Client: The target is a phasin family protein from an Alkalilimnicola species, with this sequence: MYAEIINKTTEQFQQLQAPVKQFNSLVVDHMDKLTQFQLDAAQSYAELGMQNLRAALEVKQPQDLQQYVGQQKSVAETVSKKLNDDATTLVALNKGFVEGVQKLAEEAKPVAAEAPKAKPAARKSAARKSA

The starting minibinder has this sequence: SSALEAAEEQIKEMKKYLEKFKKEKVLSEEDLKTMEEAIKRAEENLEGAKKGDPWALILLMAGLNALAPLVALTEFGHFLKEAAKNNN

Predicted complex (target, then binder):
């Protein structure tokens, strides 16, 4: 009788530890992916600015100016595309994390529903006996 | 003129950003030298434009129009790096 209660309580405690460890792993993985994305993306923005600045520094004759001005639309389009692509990647990363957390929460529900309700019954039993 | 006064103020702002980017280490040494060269060229063109050289004025505007987006793009990249530090 006591051995069965101890074993069942131990099993339920161990079952709750696995979802917590899996959640921590999801968070670490997401932070790692997010950090790598942010660091990689950060380098590209300054590079685009520097490429355009170097193009401006090559303007020495009036025909160079026409070429430089003509490039400004393409530069703006490239920057806009990178911003949009980076935003799309970020949304995908966040969506993947949220979906992983939701899946883990669904897997944890059977463990929480099976949590023992013996505490109220044991108190009632003890109070009746002590009378 | 008020246009040349505005350009002079913009050059002062670009010098402040150059020093900020050196301190924050957000640009390579080669890129910092290129930005510094662009600012120095803008100063030379400002002096030419003050003397009535219309080509100097055109080059001044082209240089400042390239420096402004560089500053904005570099600041955004720095923001992403700072955000990455907060993930840990």
């Amino acid at each position: 009788m006591y051995a069965e209660i101890i074993n069942k309580t131990t099993e339920q405690f161990q079952q709750l530890q696995a979802p917590v460890k899996q959640f921590n792993s999801l968070v670490v993985d997401h932070m790692d992916k997010l950090t790598q994305f942010q660091l990689d993306a950060a380098q590209s923005y300054a590079e685009l600015g520097m490429q355009n600045l170097r193009a401006a520094l090559e303007v020495k004759q009036p025909q160079d100016l026409q070429q430089y001005v003509g490039q400004q639309k393409s530069v703006a389009e490239t920057v806009s595309k990178k911003l949009n692509d980076d935003a799309t990647t970020l949304v995908a990363l966040n969506k993947g994390f949220v979906e992983g957390v939701q899946k883990l929460a669904e897997e944890a529900k059977p463990v929480a529903a099976e949590a023992p309700k013996a505490k109220p019954a044991a108190r009632k039993s003890a109070a009746r006996k002590s009378a | 003129s008020s246009a040349l006064e505005a350009a002079e103020e913009q050059i002062k702002e670009m010098k402040k950003y150059l020093e900020k980017f050196k301190k924050e280490k957000v640009l390579s040494e080669e890129d910092l030298k290129t930005m510094e060269e662009a600012i120095k060229r803008a100063e030379e063109n400002l002096e030419g434009a003050k003397k009535g050289d219309p080509w100097a004025l055109i080059l001044l505007m082209a240089g400042l129009n390239a420096l402004a987006p560089l500053v904005a793009l570099t600041e955004f990249g720095h923001f992403l790096k700072e955000a990455a530090k907060n993930n840990n």

Where do they meet?

Consultant: The binder's second and third helices lie along a mostly helical, largely nonpolar target surface, which includes Y45, M50, L53 and L57 and a loop at V59 to Q61. Every structure and binding outcome here is computed, not measured. Each step mutates the current lead, meaning the best design so far.

Client: How do R41M and N87A affect the predicted favourability of binding?

Consultant: It goes down sharply. Binder R41 lies against target L57 and hydrogen-bonds to its backbone, while binder N87 hydrogen-bonds to target T35 and Q38. Neither new side chain can make such bonds, and the variant has no reliable placement. Either loss could be responsible.

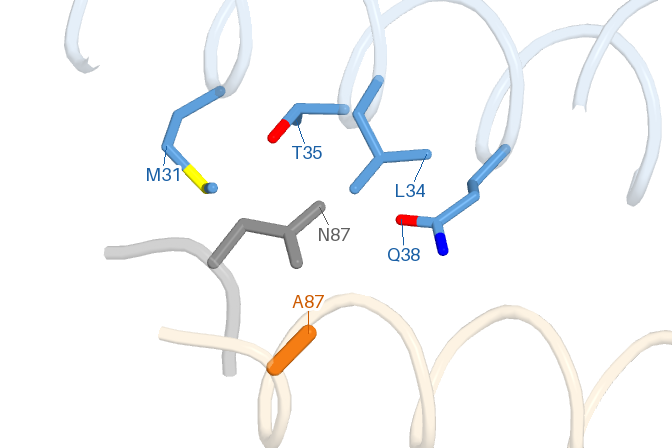
N87A near target M31, L34, T35 and Q38, overlaid on the earlier pose, with the old side chain gray, the new one orange and target residues blue. Throughout, dashed lines are the polar contacts of just the one model drawn; the text counts only contacts that most of the models share.

Client: Is complex formation predicted to be favoured or disfavoured by M35A?

Consultant: Disfavoured. M35, in the binder's second helix, only grazes target L53, yet with alanine the binding geometry becomes uncertain. So faint a contact hardly explains that; perhaps methionine also supports the binder's own fold.

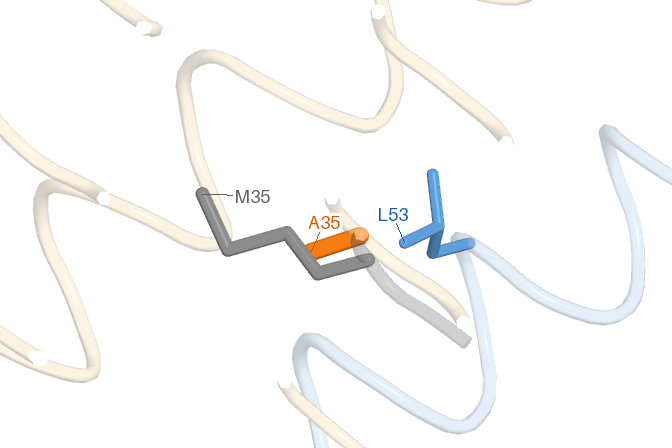
M35A beside target L53.

Client: In which direction do D31V, A62V and A84K push predicted binding?

Consultant: Steeply downward, with no dependable pose. Valine cannot keep binder D31's salt bridge to target R54. Binder A84 nestles against target T35, Q38 and L39, where lysine may be too long, and binder A62 only brushes target A56 and Y68. The three effects cannot be separated.

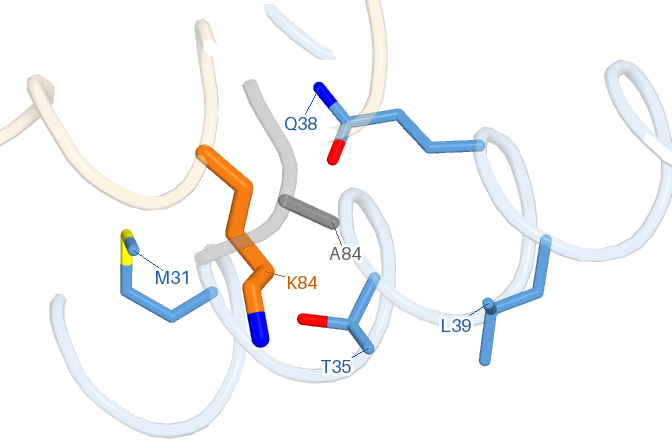
A84K beside target M31, T35, Q38 and L39.

Client: Is predicted binding better after L27M, G77I and K81M, or not?

Consultant: No, it's far worse, and the complex is poorly defined. Binder L27, in a loop, skims target A46, while binder G77 skims target A42 and binder K81 rests on it. Isoleucine may crowd the space glycine leaves open, though that is only an inference.

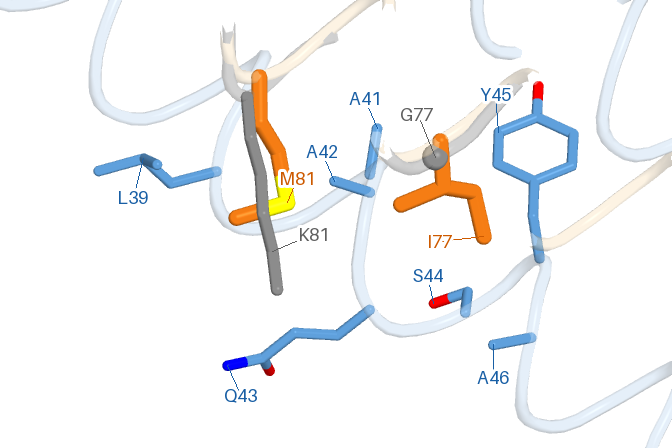
K81M and G77I overlaid on the earlier pose, near target L39, A42 and Y45.

Client: How do I58R, L59M and L80R change modelled binding?

Consultant: They leave it about as is, so the lead stays. Binder R58 still meets target L65, and binder M59 still meets target V59. Binder position 80 trades nonpolar contact with target A41, A42 and Y45 for a hydrogen bond to Q38. Nearby, binder K81 reaches target L39, while binder A84 loses T35, L39 and its backbone bond to Q38. Gains and losses may cancel.

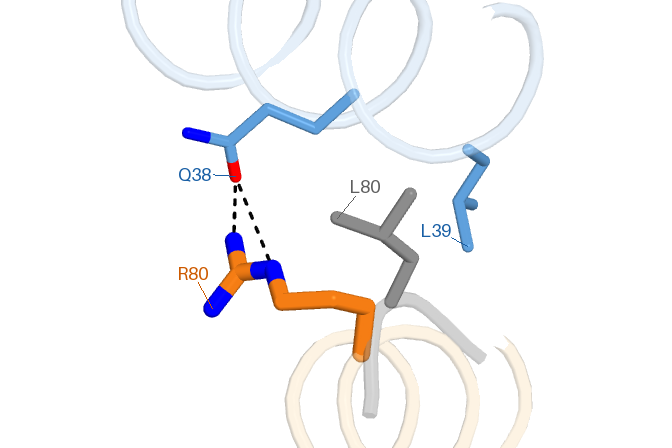
L80R near target Q38 and L39, with the old binder overlaid on the new pose.

Client: With L27F and L73K, is predicted binding stronger or weaker?

Consultant: Much weaker, with no trustworthy arrangement. Binder L73 sits against target Y45, L48 and V79, a greasy patch where a lysine charge would probably be costly. Phenylalanine also adds bulk to the binder loop near target A46, so lysine cannot take all the blame.

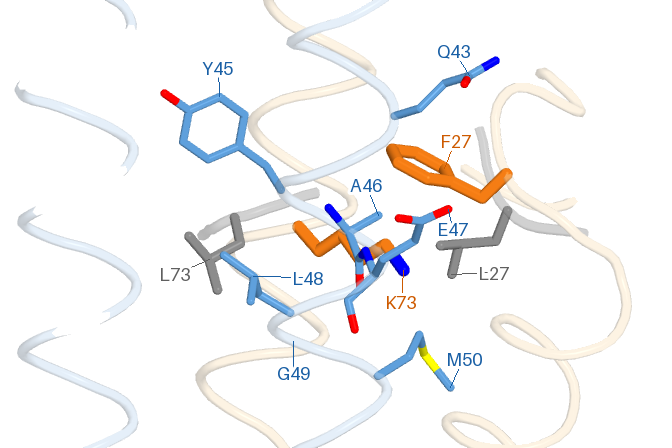
L73K and L27F overlaid on the earlier pose, near target Y45, A46, L48 and M50.

Client: What do N65Q and L73F do to the computed favourability of binding?

Consultant: It drops a long way, and the pose becomes uncertain. Binder N65 makes only glancing contact with target Y68. Phenylalanine keeps binder position 73 nonpolar, but its rigid ring may suit the Y45 patch less well than leucine does. The longer glutamine could contribute too.

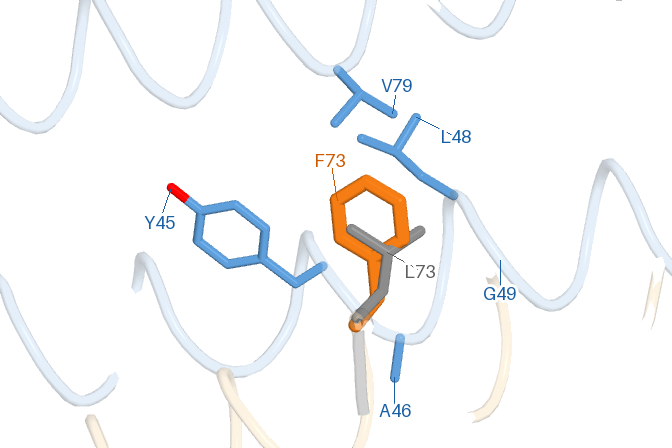
L73F overlaid on the earlier pose, near target Y45, L48, G49 and V79.

Client: Do L73E, L80A and N87L favour or disfavour the modelled complex?

Consultant: They strongly disfavour it, leaving no credible placement. Glutamate brings charge to the same nonpolar patch, alanine shortens the side chain covering target A41, A42 and Y45, and leucine cannot hydrogen-bond to target T35 or Q38. Any of these could matter.

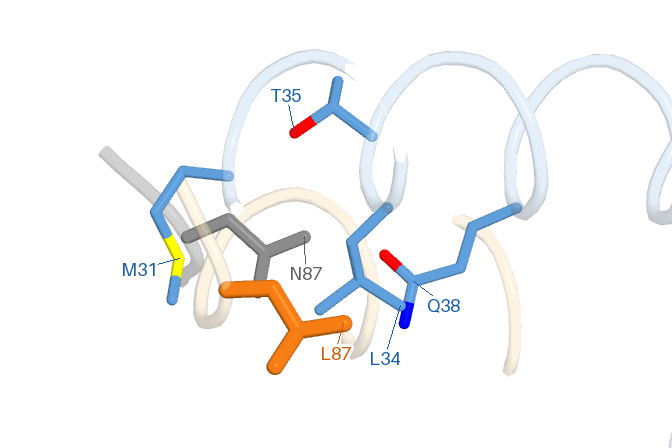
N87L overlaid on the earlier pose, near target M31, L34, T35 and Q38.

Client: Which way do L27F and F76R move predicted binding?

Consultant: Downward. Binder F76 lies against target Y45 and L83, whereas arginine finds no lasting partner. Binder F27 now reaches target M50, as does binder M35, and binder T34 gains target L53. But binder L73 loses target V79, and binder L80 loses target A41 and A42. The binder seems to shift toward M50 at the third helix's expense.

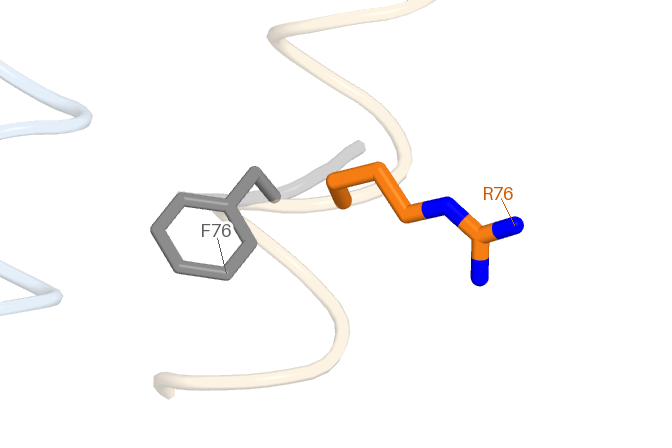
F76R, with the old binder overlaid on the new pose and no target residue close enough to draw.

Client: Is binding expected to be better after L70V?

Consultant: No, it's worse. L70, in the binder's third helix, covers target G49 and M50. Valine keeps both and adds L53, while binder L80 gains target Q38. These contacts don't explain the decline, but they show that touching more residues need not help.

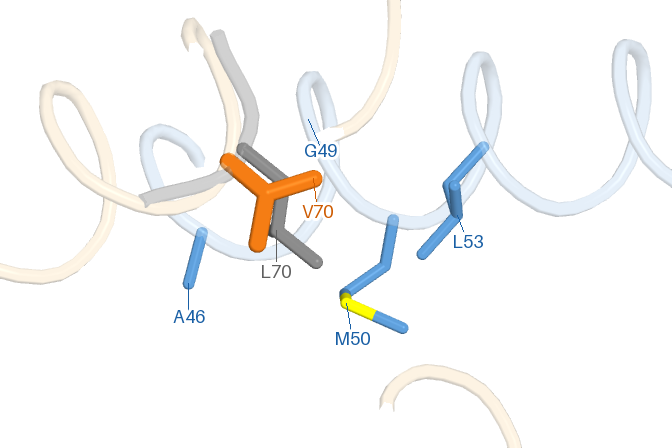
L70V beside target A46, G49, M50 and L53.

Client: Briefly, how do D31F, A38F and L70W change predicted binding?

Consultant: They erode it severely, and no convincing pose remains. Binder D31's salt bridge to target R54 is no longer possible. Large rings also replace binder A38, against target L53 and L57, and binder L70, against target G49 and M50. Crowding is a plausible cause.

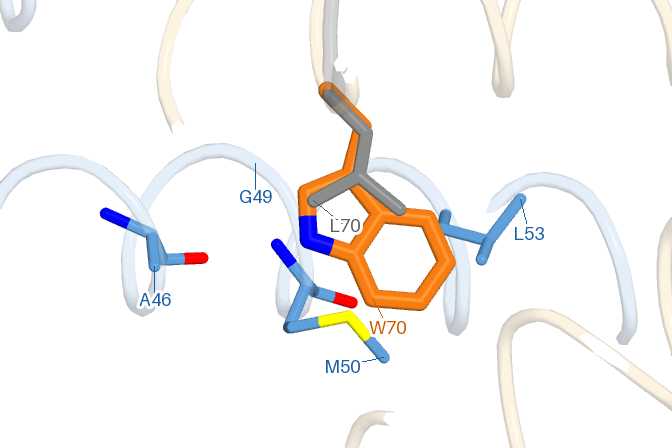
L70W overlaid on the earlier pose, near target A46, G49, M50 and L53.

Client: Is the T34I and P69A variant's predicted binding stronger or weaker?

Consultant: Stronger, and it becomes the current lead. Binder T34 touches target M50; isoleucine keeps that and extends to R54, offering a more nonpolar surface. Binder P69 has no steady partner, and alanine just brushes target N52, but removing proline may steady the third helix. Either mutation could supply the gain.

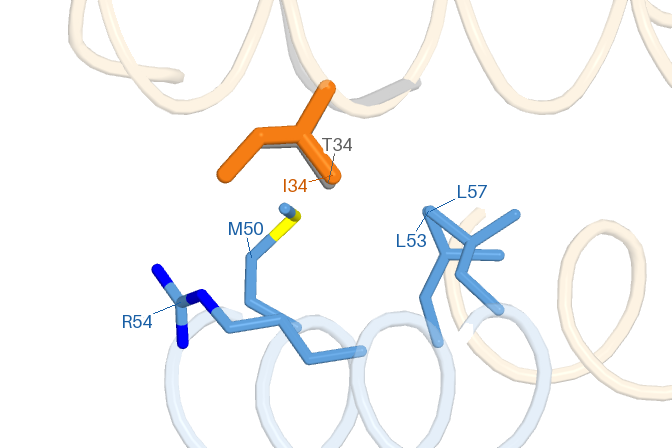
T34I beside target M50, L53, R54 and L57.

Client: How is the predicted favourability of binding affected by F76K?

Consultant: It goes up, so F76K joins the lead. Lysine gives up target L83 but stays against Y45, and binder A62 settles against target Y68. Lysine's carbon chain may lie along the Y45 ring with its charge exposed. Charge alone is an unlikely explanation, since arginine, alongside L27F, holds no steady contact here.

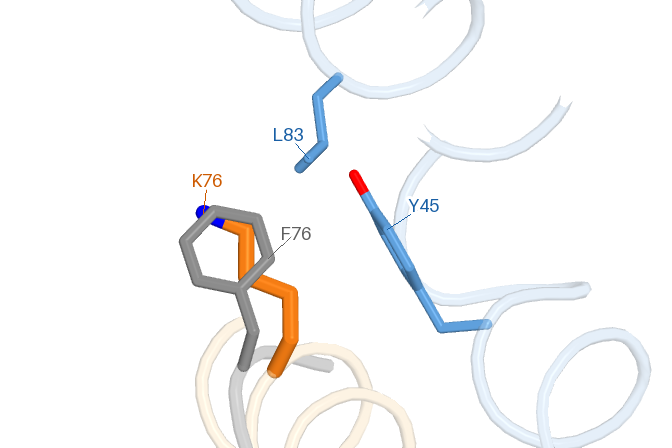
F76K beside target Y45 and L83.

Client: Is the computed complex favoured or disfavoured by I34Y and L70M?

Consultant: Heavily disfavoured, with its geometry unresolved. Binder I34 fits against target M50 and R54, and binder L70 against target G49 and M50. A bulky tyrosine and a longer methionine may be hard to accommodate around M50 together, though neither is tested alone.

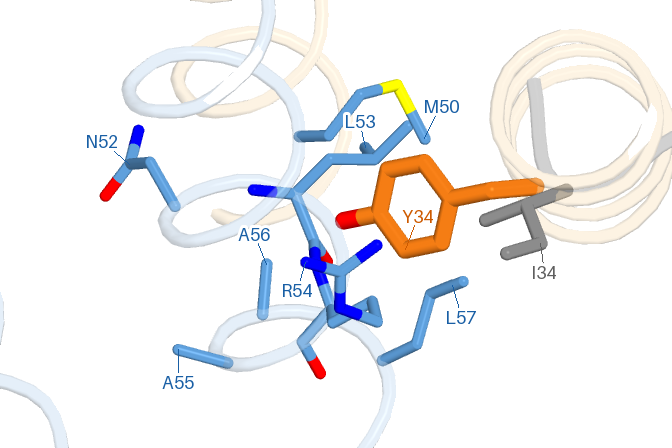
I34Y overlaid on the earlier pose, near target M50, L53, R54 and L57.

Client: Where do R41A, L59Y and L70I push modelled binding?

Consultant: Far downward, without a reliable pose. Alanine relieves binder R41's closeness to the like charge of target K60, but forfeits its hold on target L57. Tyrosine enlarges the residue facing target V59, and isoleucine changes the branching over target G49 and M50. No single culprit emerges.

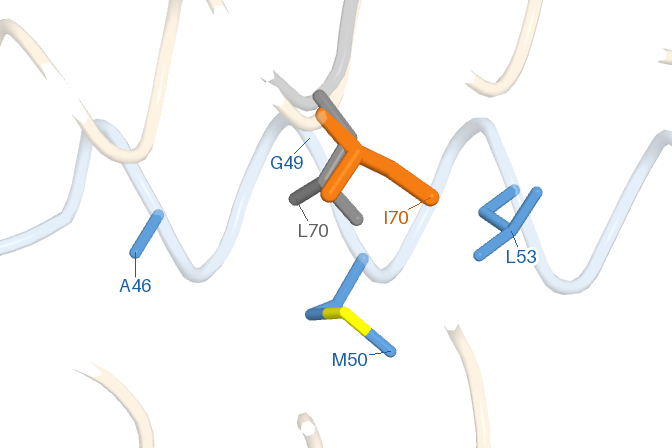
L70I overlaid on the earlier pose, near target A46, G49, M50 and L53.

Client: Is predicted binding better after M61Q, A62R and L70V, or not?

Consultant: Better, yes, and all three enter the lead. Binder position 61 has no steady target contact before or after. Binder R62 lies against target Y68 as alanine does, but offers a longer side chain. Binder V70 again adds target L53 to G49 and M50, and binder I34 gains L53 too. Since L70V alone lowers predicted binding in the starting design, its effect may depend on its surroundings, or the other mutations may outweigh it.

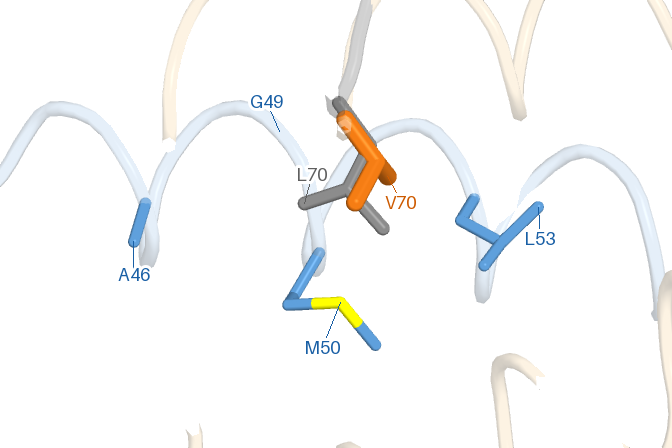
L70V beside target A46, G49, M50 and L53.

Client: In short, what do A6E, R41K and N87S do to predicted binding?

Consultant: They erode it badly. Position 6, in the binder's first helix, stays clear of the target. Binder K41 loses arginine's grip on target L57. Binder N87 touches target L34 and hydrogen-bonds to T35 and Q38, whereas the shorter serine merely grazes M31, T35 and Q38. Both ends of the interface appear to loosen.

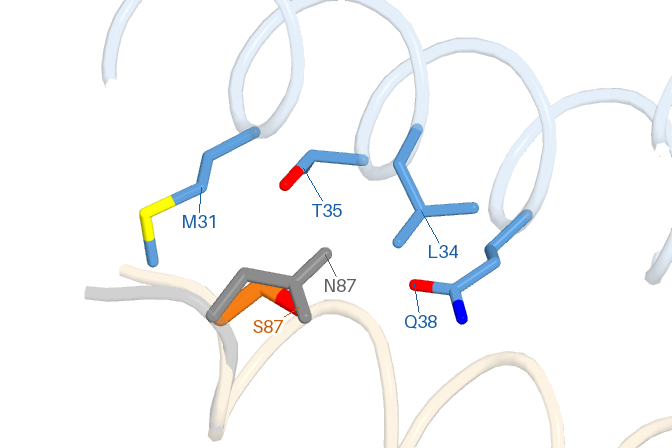
N87S beside target M31, L34, T35 and Q38.

Client: With E19K and R41K, is computed binding stronger or weaker?

Consultant: Neither; it's about equal, and the lead is unchanged. Binder position 19 makes no steady target contact either way. Binder K41 only brushes target L57, without the backbone hydrogen bond. That bond therefore looks dispensable here, which points toward N87S in the previous step, although A6E and E19K cloud the comparison.

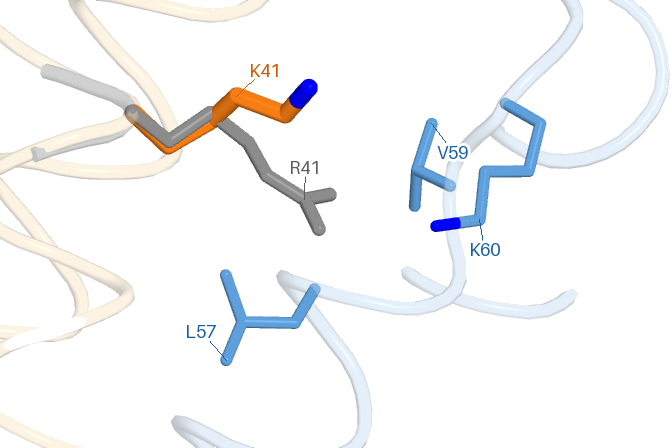
R41K beside target L57, V59 and K60.

Client: How do L73F and A83L affect the predicted favourability of binding?

Consultant: It goes down. Binder L73 contacts target Y45 and V79, and phenylalanine adds L48 and G49. Binder position 83 only skims target Q38 with either side chain. The contacts don't explain the loss, though both variants carrying F73 fare worse, suggesting that the ring fits awkwardly.

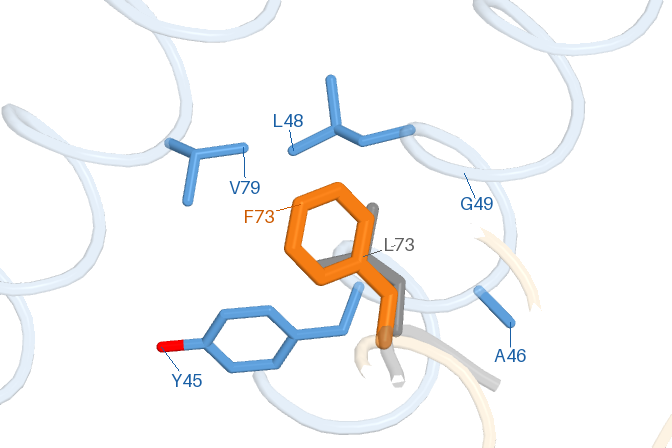
L73F beside target Y45, L48, G49 and V79.

Client: Which design comes out best overall?

Consultant: The lead carrying T34I, M61Q, A62R, P69A, L70V and F76K. It is predicted to bind far better than the start, with a confidently modelled interface. Its sequence is: SSALEAAEEQIKEMKKYLEKFKKEKVLSEEDLKIMEEAIKRAEENLEGAKKGDPWALILLQRGLNALAAVVALTEKGHFLKEAAKNNN

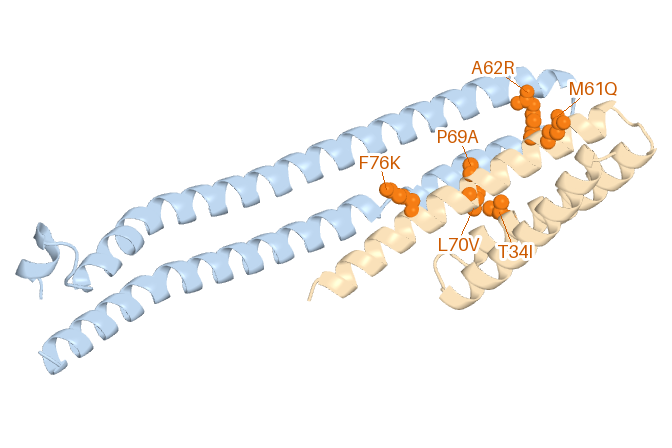
The whole final complex, with the target pale blue, the binder pale orange and side chains that differ from the start as orange spheres.

Client: What does this target want from a binder?

Consultant: The predictions favour a compact nonpolar centre. Binder I34, A38, A66, L67 and V70 gather around target M50 and L53, though valine's advantage over leucine is unproven. Binder L73 and L80 cover the Y45 region, and binder W55 and L59 meet the loop around target V59.

Around that centre, they favour long side chains beside the target's tyrosines: binder K76 at Y45 and, less certainly, binder R62 at Y68. The best design also keeps binder D31's salt bridge to target R54, a small A84, and N87's hydrogen bonds to target T35 and Q38. Binder position 41 appears to tolerate lysine as well as arginine, and a helix-friendly alanine may suit position 69.

They argue against charge or phenylalanine at binder position 73, large rings at 34, 38 or 70, trimming M35, and replacing D31 or N87. Most of those warnings come from combined mutations, so the share belonging to each remains an inference.